Scientist: How does a small binder grip a surface where charged side chains sit among exposed aromatic and aliphatic ones? That is the problem posed by a DUF4417 domain-containing protein from Weissella cibaria.

The target sequence: MTTSYEARNNSSFLMNNFPMVGEYGIAAIKKAEIQNLEETRLISYSNAKYNDLFASTSGVHFFVDDYKMESIAKNPDKTIDRLSQYRYVLTPDYSLYQEMPLGRQIDATLRSRWVGAYWQSKGLQVIPTVSWGDSRTYSFTLDTIEKGSVVAISTLGVRSYKKDFLLGFNEMVHRIKPDKIICYGNPLEEIRNQVIYMPHYFEEVS

The starting minibinder, 79 residues long: PRYLEEDDSPKGRERKQIWREMAEVERFKARALKEYAADGGDTDIDVVDGNDLFAYFSPAEQAFALRVAERARAFVAAS

This is the structural model for those sequences.
Amino acid sequence: MTTSYEARNNSSFLMNNFPMVGEYGIAAIKKAEIQNLEETRLISYSNAKYNDLFASTSGVHFFVDDYKMESIAKNPDKTIDRLSQYRYVLTPDYSLYQEMPLGRQIDATLRSRWVGAYWQSKGLQVIPTVSWGDSRTYSFTLDTIEKGSVVAISTLGVRSYKKDFLLGFNEMVHRIKPDKIICYGNPLEEIRNQVIYMPHYFEEVS
Amino acid sequence: PRYLEEDDSPKGRERKQIWREMAEVERFKARALKEYAADGGDTDIDVVDGNDLFAYFSPAEQAFALRVAERARAFVAAS
């Protein structure tokens, strides 16, 4: 017989058994150690398949998969068998814009890190996808990542607020001191020699 | 090199070649997915299996895809 508590909290977002960081209870993600990361390729979540020939040489990203993000947070178990074939997985990239209410930005971060911690607890190799708004957000987006972590960022759509993006990028580097930074999308000239550029080669159809 | 796409060393050239070949296989998969759907296949990303798509490759495409996958694995392991 399953209790109501157990039914509501089986693998659910509400059951947070992971260590937390910071005042908003952001789930901690352990540092990933992925050999030869720069030689791997990123594949979008929508293109990740069971029995993918390239799984062992590819990481999965979510930067172009907004329409699937809510179902992932609701049931992170659903995707584990498919994603576990891949060399690593980035955390989901829930929308976080500086124009949003701060509470929505906190929630986006919380959901991303919780899903990542959950996948990590199931044995997946997880890299946090890091984003930020303005300086009000650094305490929960950046200070909650273990120093020396491998992290991922996206330059998709950053041209309209390049100055604020670069300010946050510099803060991220100083606060996290990342071991490696995966950059999905063509890096801005100012950051080009600080990141591992992952081109869009596999994004053929939309 | 500070920008992997600009790395013209032998290793950088090999990386670019493998990535181009992997992109070619992704084009085979995109065509295969359309054929799979036309045959009534379930295209839900939680259902689609790489083996089902691979079955739609021609024999030459299958051989190419397997060689690219083996080369990619060797390249990543050797680094």

Colleague: It has to match charges while covering nonpolar patches. All structures and binding effects here are computed, with nothing measured experimentally. Each round modifies the best design so far, called the reference.

Scientist: Binder loop residue Glu6 forms a salt bridge with target Arg192. What does Glu6Asp do?

Colleague: Predicted binding is essentially unchanged, so the reference stays. Asp6 keeps the bridge, suggesting that either acid can reach.

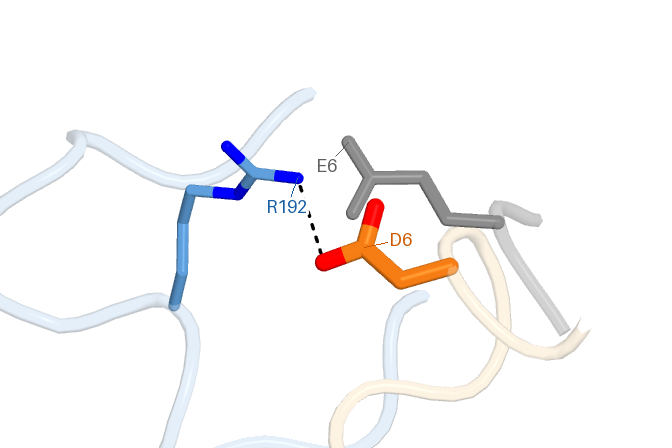
Glu6Asp beside target Arg192, with the old side chain gray, the new one orange and the target's residues blue. The close-ups each come from a single predicted structure, whose polar contacts are dashed; the text counts only contacts that most of the models share.

Scientist: And Met22Phe+Glu26Leu, in helix 1? Met22 lies against target Arg41, Phe54 and Phe202, while Glu26 touches target Phe202 near the similarly charged Asp52.

Colleague: The pair is predicted to bind far more weakly and is dropped. No reliable bound arrangement emerges, and neither swap can be singled out.

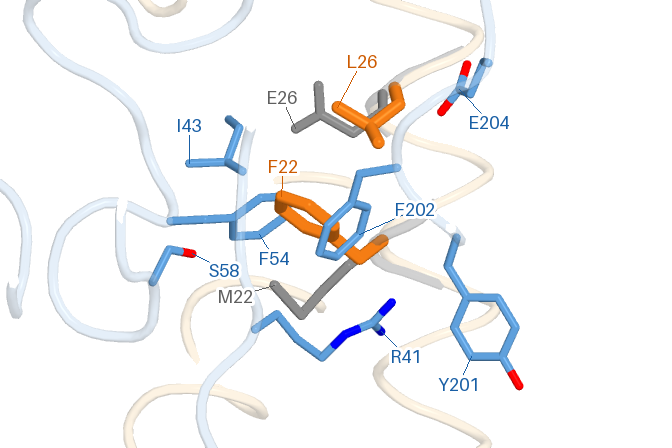
Met22Phe+Glu26Leu overlaid on the reference pose, near target Arg41, Phe54 and Phe202.

Scientist: Arg15, also in helix 1, pairs with target Glu39. What about Arg15Tyr?

Colleague: The predicted effect is strongly negative, so Arg15 stays. The binder's placement becomes uncertain, perhaps because tyrosine cannot replace the salt bridge.

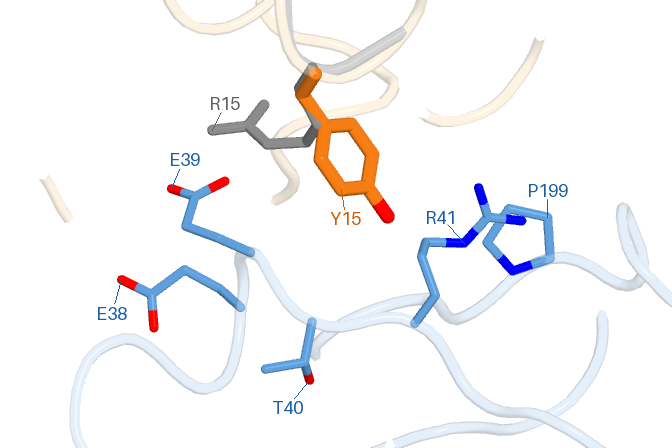
Arg15Tyr overlaid on the reference pose, near target Glu38, Glu39 and Arg41.

Scientist: Val48Ala trims a loop residue resting on target Lys49. Does that matter?

Colleague: Predicted binding is about the same, and the reference keeps valine. Ala48 makes a backbone-to-backbone hydrogen bond with target Tyr50, so the main chain may matter more here.

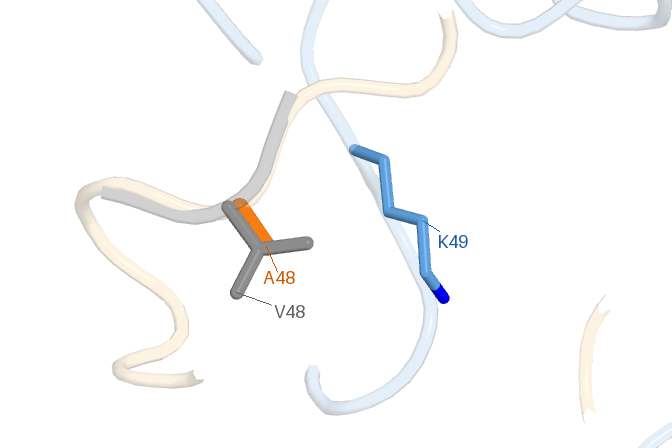
Val48Ala beside target Lys49.

Scientist: What about Arg2Gln+Tyr3Ser in the opening loop? Arg2 touches target Asn193; Tyr3 hydrogen-bonds to target Asn186 and lies against Pro187, Arg192 and Tyr197.

Colleague: Predicted binding is greatly reduced, and both are discarded. The complex is poorly defined. Losing the ring's packing is a plausible cause, though not isolated.

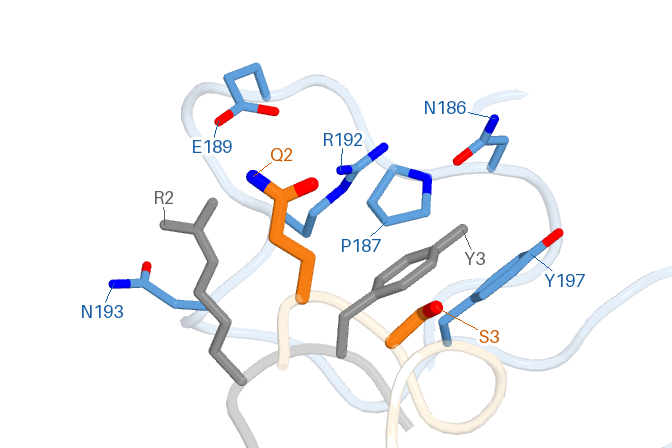
Arg2Gln+Tyr3Ser overlaid on the reference pose, near target Pro187, Arg192, Asn193 and Tyr197.

Scientist: Lys11 in helix 1 bridges to target Glu39, and terminal Ser79 touches target Asn36 and Glu39. How does Lys11Glu+Ser79Glu fare?

Colleague: It is expected to reduce affinity sharply, so the reference stands. Its contacts are uncertain, but both new acids would probably repel target Glu39.

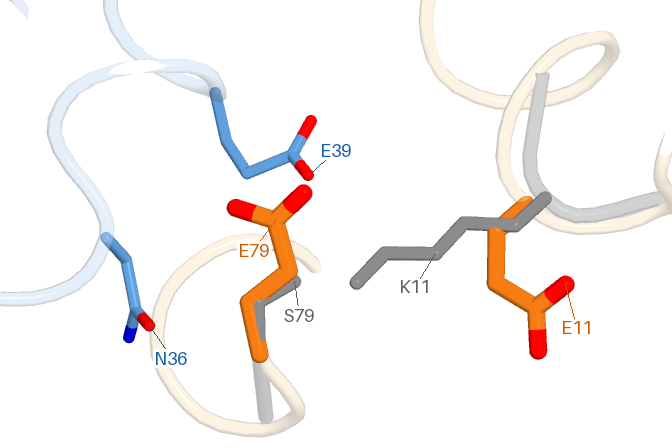
Lys11Glu+Ser79Glu overlaid on the reference pose, near target Asn36 and Glu39.

Scientist: And Met22Glu+Asn51Asp? Met22 contacts target Arg41, Phe54 and Phe202, while binder Asn51, in helix 2, meets the target's own Asn51.

Colleague: This design is predicted to bind more tightly and becomes the reference. Glu22 still touches target Arg41 and Phe54, and both it and Glu26 now bridge to that arginine. Asp51 keeps its partner, and Lys11 adds packing against target Glu39. Better charge pairing may explain the gain, but neither swap is tested alone.

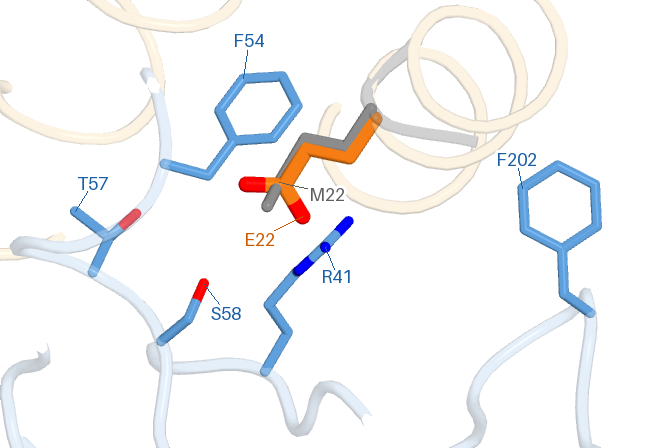
Met22Glu near target Arg41, Phe54 and Phe202.

Scientist: Loop residue Asp46 pairs with target Lys78 and Arg82, and Arg73 in helix 3 touches target Thr57. What does Asp46Asn+Arg73Lys do?

Colleague: Predicted binding is much reduced, so neither is kept. There is no dependable pose; neutralizing an acid between two bases may be responsible, though Lys73 could contribute.

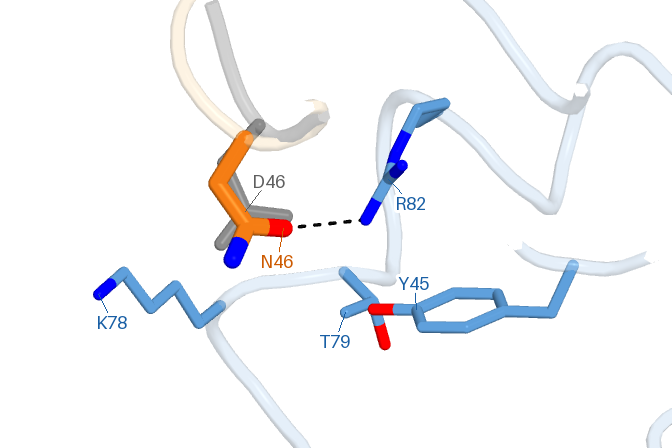
Asp46Asn near target Lys78 and Arg82.

Scientist: Loop residue Leu4 now only grazes target Tyr197. What about Leu4Ile?

Colleague: The predicted effect is negative, and leucine stays. Ile4 brushes target Glu38, Ile196 and Tyr197, which does not explain the loss.

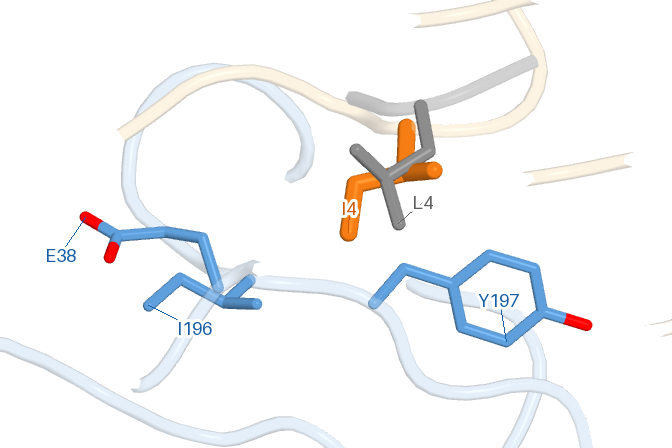
Leu4Ile near target Glu38, Ile196 and Tyr197.

Scientist: Nearby, Arg2 lightly contacts target Asn193, Val195, Ile196 and Tyr197. And Arg2Pro?

Colleague: It is predicted to bind far more weakly and is set aside. The binder finds no clear placement, possibly because proline restricts the loop's backbone.

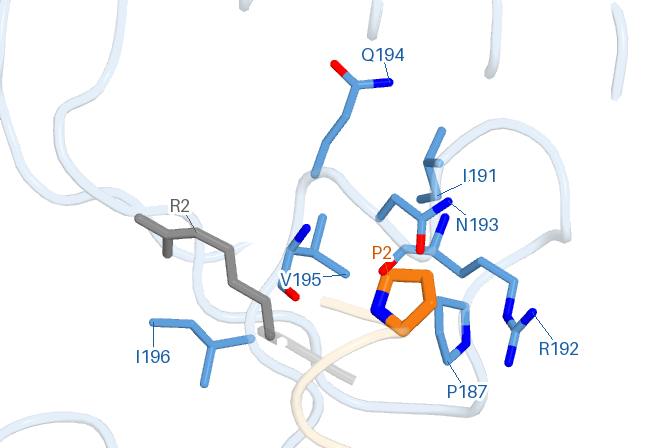
Arg2Pro overlaid on the reference pose, near target Asn193, Val195 and Ile196.

Scientist: What about Tyr3Arg+Arg27Gly? Tyr3 rests on target Pro187, Arg192 and Tyr197; Arg27 in helix 1 has no consistent partner.

Colleague: The predicted effect is strongly negative, so both are dropped. The bound geometry is unresolved. Arg3 might repel target Arg192, and glycine might loosen the helix.

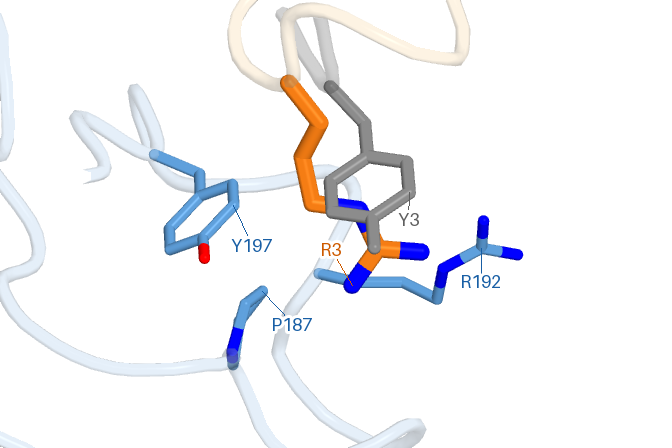
Tyr3Arg overlaid on the reference pose, near target Pro187, Arg192 and Tyr197.

Scientist: And Arg2Pro+Glu22Met? Arg2 skims the target around Asn193, while Glu22 bridges to target Arg41 and touches Phe54.

Colleague: Predicted binding falls steeply, leaving the reference in place. Met22 keeps the packing without the bridge, and Pro2 makes no lasting contact. The binder shifts, separating Tyr3 from target Pro187 and Arg192 and breaking Glu6's salt bridge. Proline's showing on its own suggests it could account for much of this.

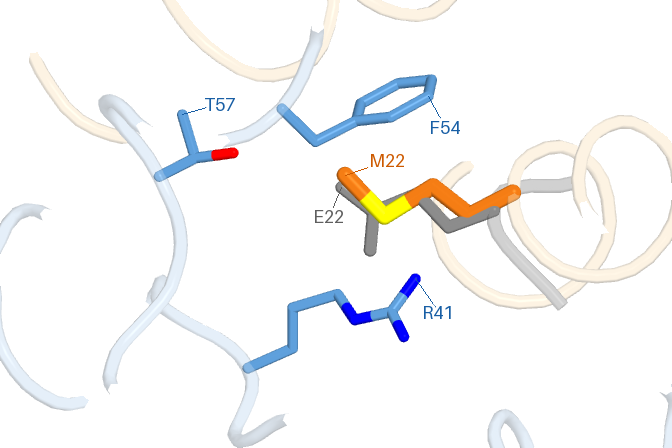
Glu22Met near target Arg41, Phe54 and Thr57.

Scientist: In helix 1, Arg20 grazes target Tyr201, while Glu26 pairs with target Arg41 and touches Phe202. What does Arg20Lys+Glu26Trp do?

Colleague: It is expected to reduce affinity greatly and is discarded. No trustworthy pose emerges. Both variants lacking Glu26 fare badly, hinting that the acid matters, but each carries another swap.

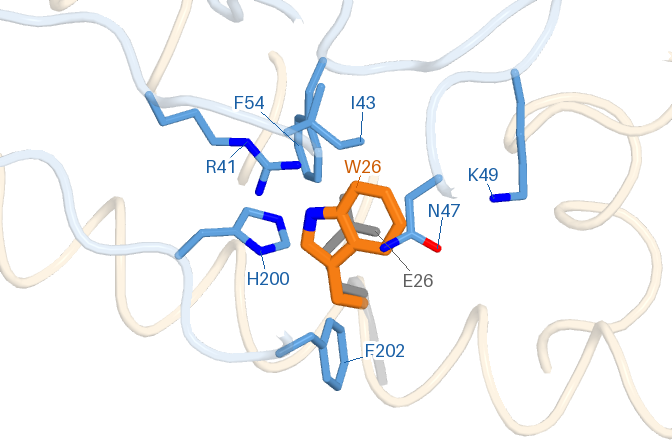
Glu26Trp overlaid on the reference pose, near target Arg41, Lys49 and Phe202.

Scientist: Arg15 bridges to target Glu39, and Glu22 to target Arg41. How about Arg15Lys+Glu22Tyr?

Colleague: That pair is predicted to bind far more weakly, so neither stays. Its contacts are unclear. A ring may crowd position 22, as phenylalanine might have, or lysine may lack arginine's reach.

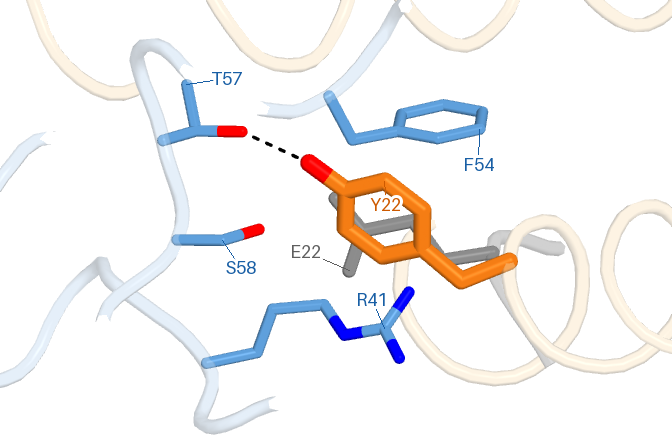
Glu22Tyr near target Arg41, Phe54 and Thr57.

Scientist: And Ala23Leu+Val48Ala? Ala23 in helix 1 sits against target Tyr201, and Val48 against target Lys49.

Colleague: Predicted binding is sharply reduced, and the reference holds. The docking is uncertain. Since Val48Ala alone is neutral in the starting design, crowding by Leu23 seems the likelier cause.

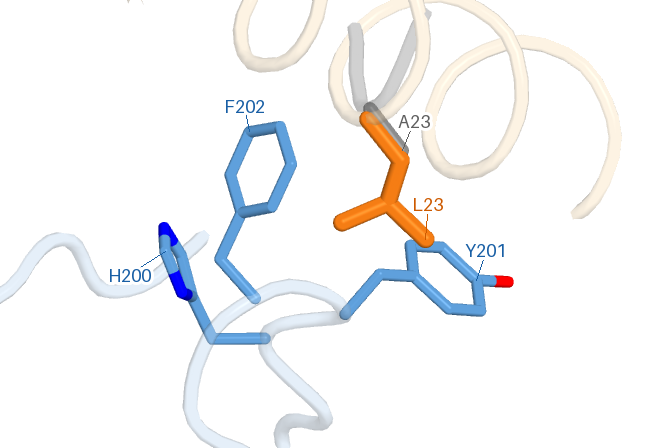
Ala23Leu overlaid on the reference pose, near target His200, Tyr201 and Phe202.

Scientist: Lys29 in helix 1 forms a salt bridge with target Asp52. What does Lys29Tyr do?

Colleague: It is expected to enhance affinity and joins the reference. Tyr29 lies against target Lys49 and hydrogen-bonds to the backbone of target Leu53, while Glu26 gains a bridge to that lysine. These gains apparently outweigh losing the old bridge, Glu22's bridge to target Arg41, and the packing of Val48 and Asp49 against target Lys49 and Asn51, respectively.

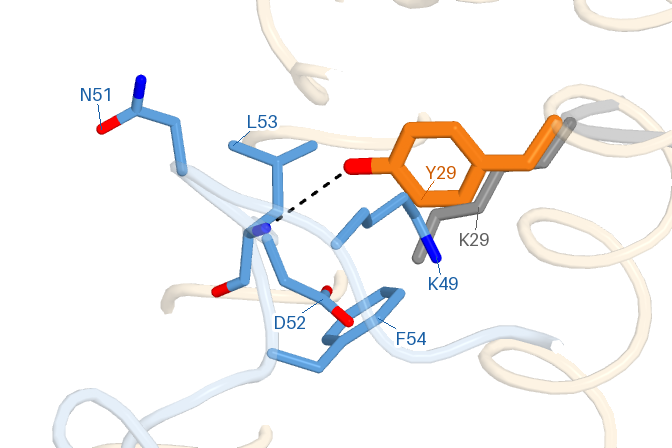
Lys29Tyr near target Lys49, Asp52 and Leu53.

Scientist: Leu4 now brushes target Pro199, and Asp51 rests on target Asn51. What about Leu4Lys+Asp51Leu?

Colleague: Predicted binding is reduced, so both are left out. Lys4 grazes target Ile196, Tyr197 and Met198, and Leu51 hardly reaches target Tyr50. The binder moves, gaining bridges to target Arg41 and Arg82 and a hydrogen bond to Asn51. However, Tyr3, Glu6 and Trp19 lose target Pro187, Arg192 and Tyr201, respectively, which may cost more.

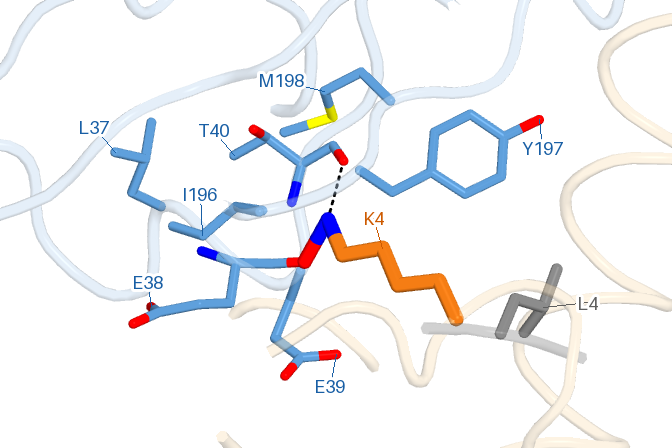
Leu4Lys near target Ile196, Tyr197 and Met198.

Scientist: Which design comes out best overall?

Colleague: Met22Glu+Lys29Tyr+Asn51Asp, which has a confidently modelled interface and is predicted to bind far more tightly than the start.

Its sequence: PRYLEEDDSPKGRERKQIWREEAEVERFYARALKEYAADGGDTDIDVVDGDDLFAYFSPAEQAFALRVAERARAFVAAS

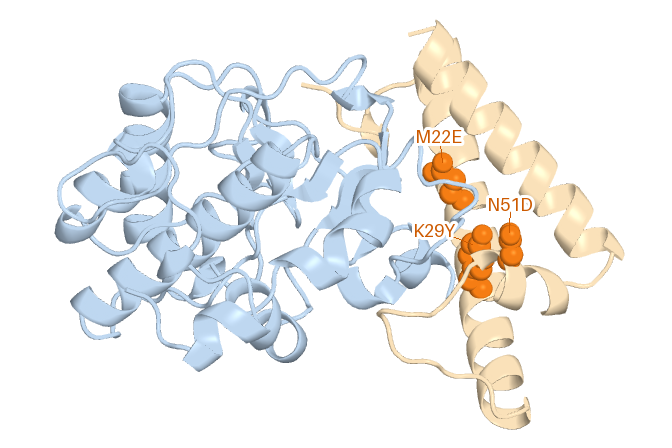
The final complex, with the target pale blue, the binder pale orange and the Met22Glu+Lys29Tyr+Asn51Asp side chains as orange spheres.

Scientist: So what does this target want from a binder?

Colleague: The predictions favor acids at binder positions 22 and 26, by target Arg41 and Lys49, and a tyrosine at 29 that both packs and hydrogen-bonds. They retain acids at 6 and 46 for target Arg192 and Arg82, Asp51 against target Asn51, and the bases Lys11 and Arg15, with Lys11 bridging to target Glu39.

For packing, Tyr3 covers target Pro187 and Tyr197, while Trp19 and a small Ala23 meet target Tyr201. Binder Val25, Phe54, Val68 and Ala69, never varied, cover target Leu53 and Phe54.

The predictions argue against proline at 2, isoleucine at 4 and tyrosine at 15. Less firmly, since the evidence comes from paired swaps, they disfavor rings at 22, bulky nonpolar groups at 23 or 26, acids facing target Glu39, and removing Tyr3 or the charge of Asp46.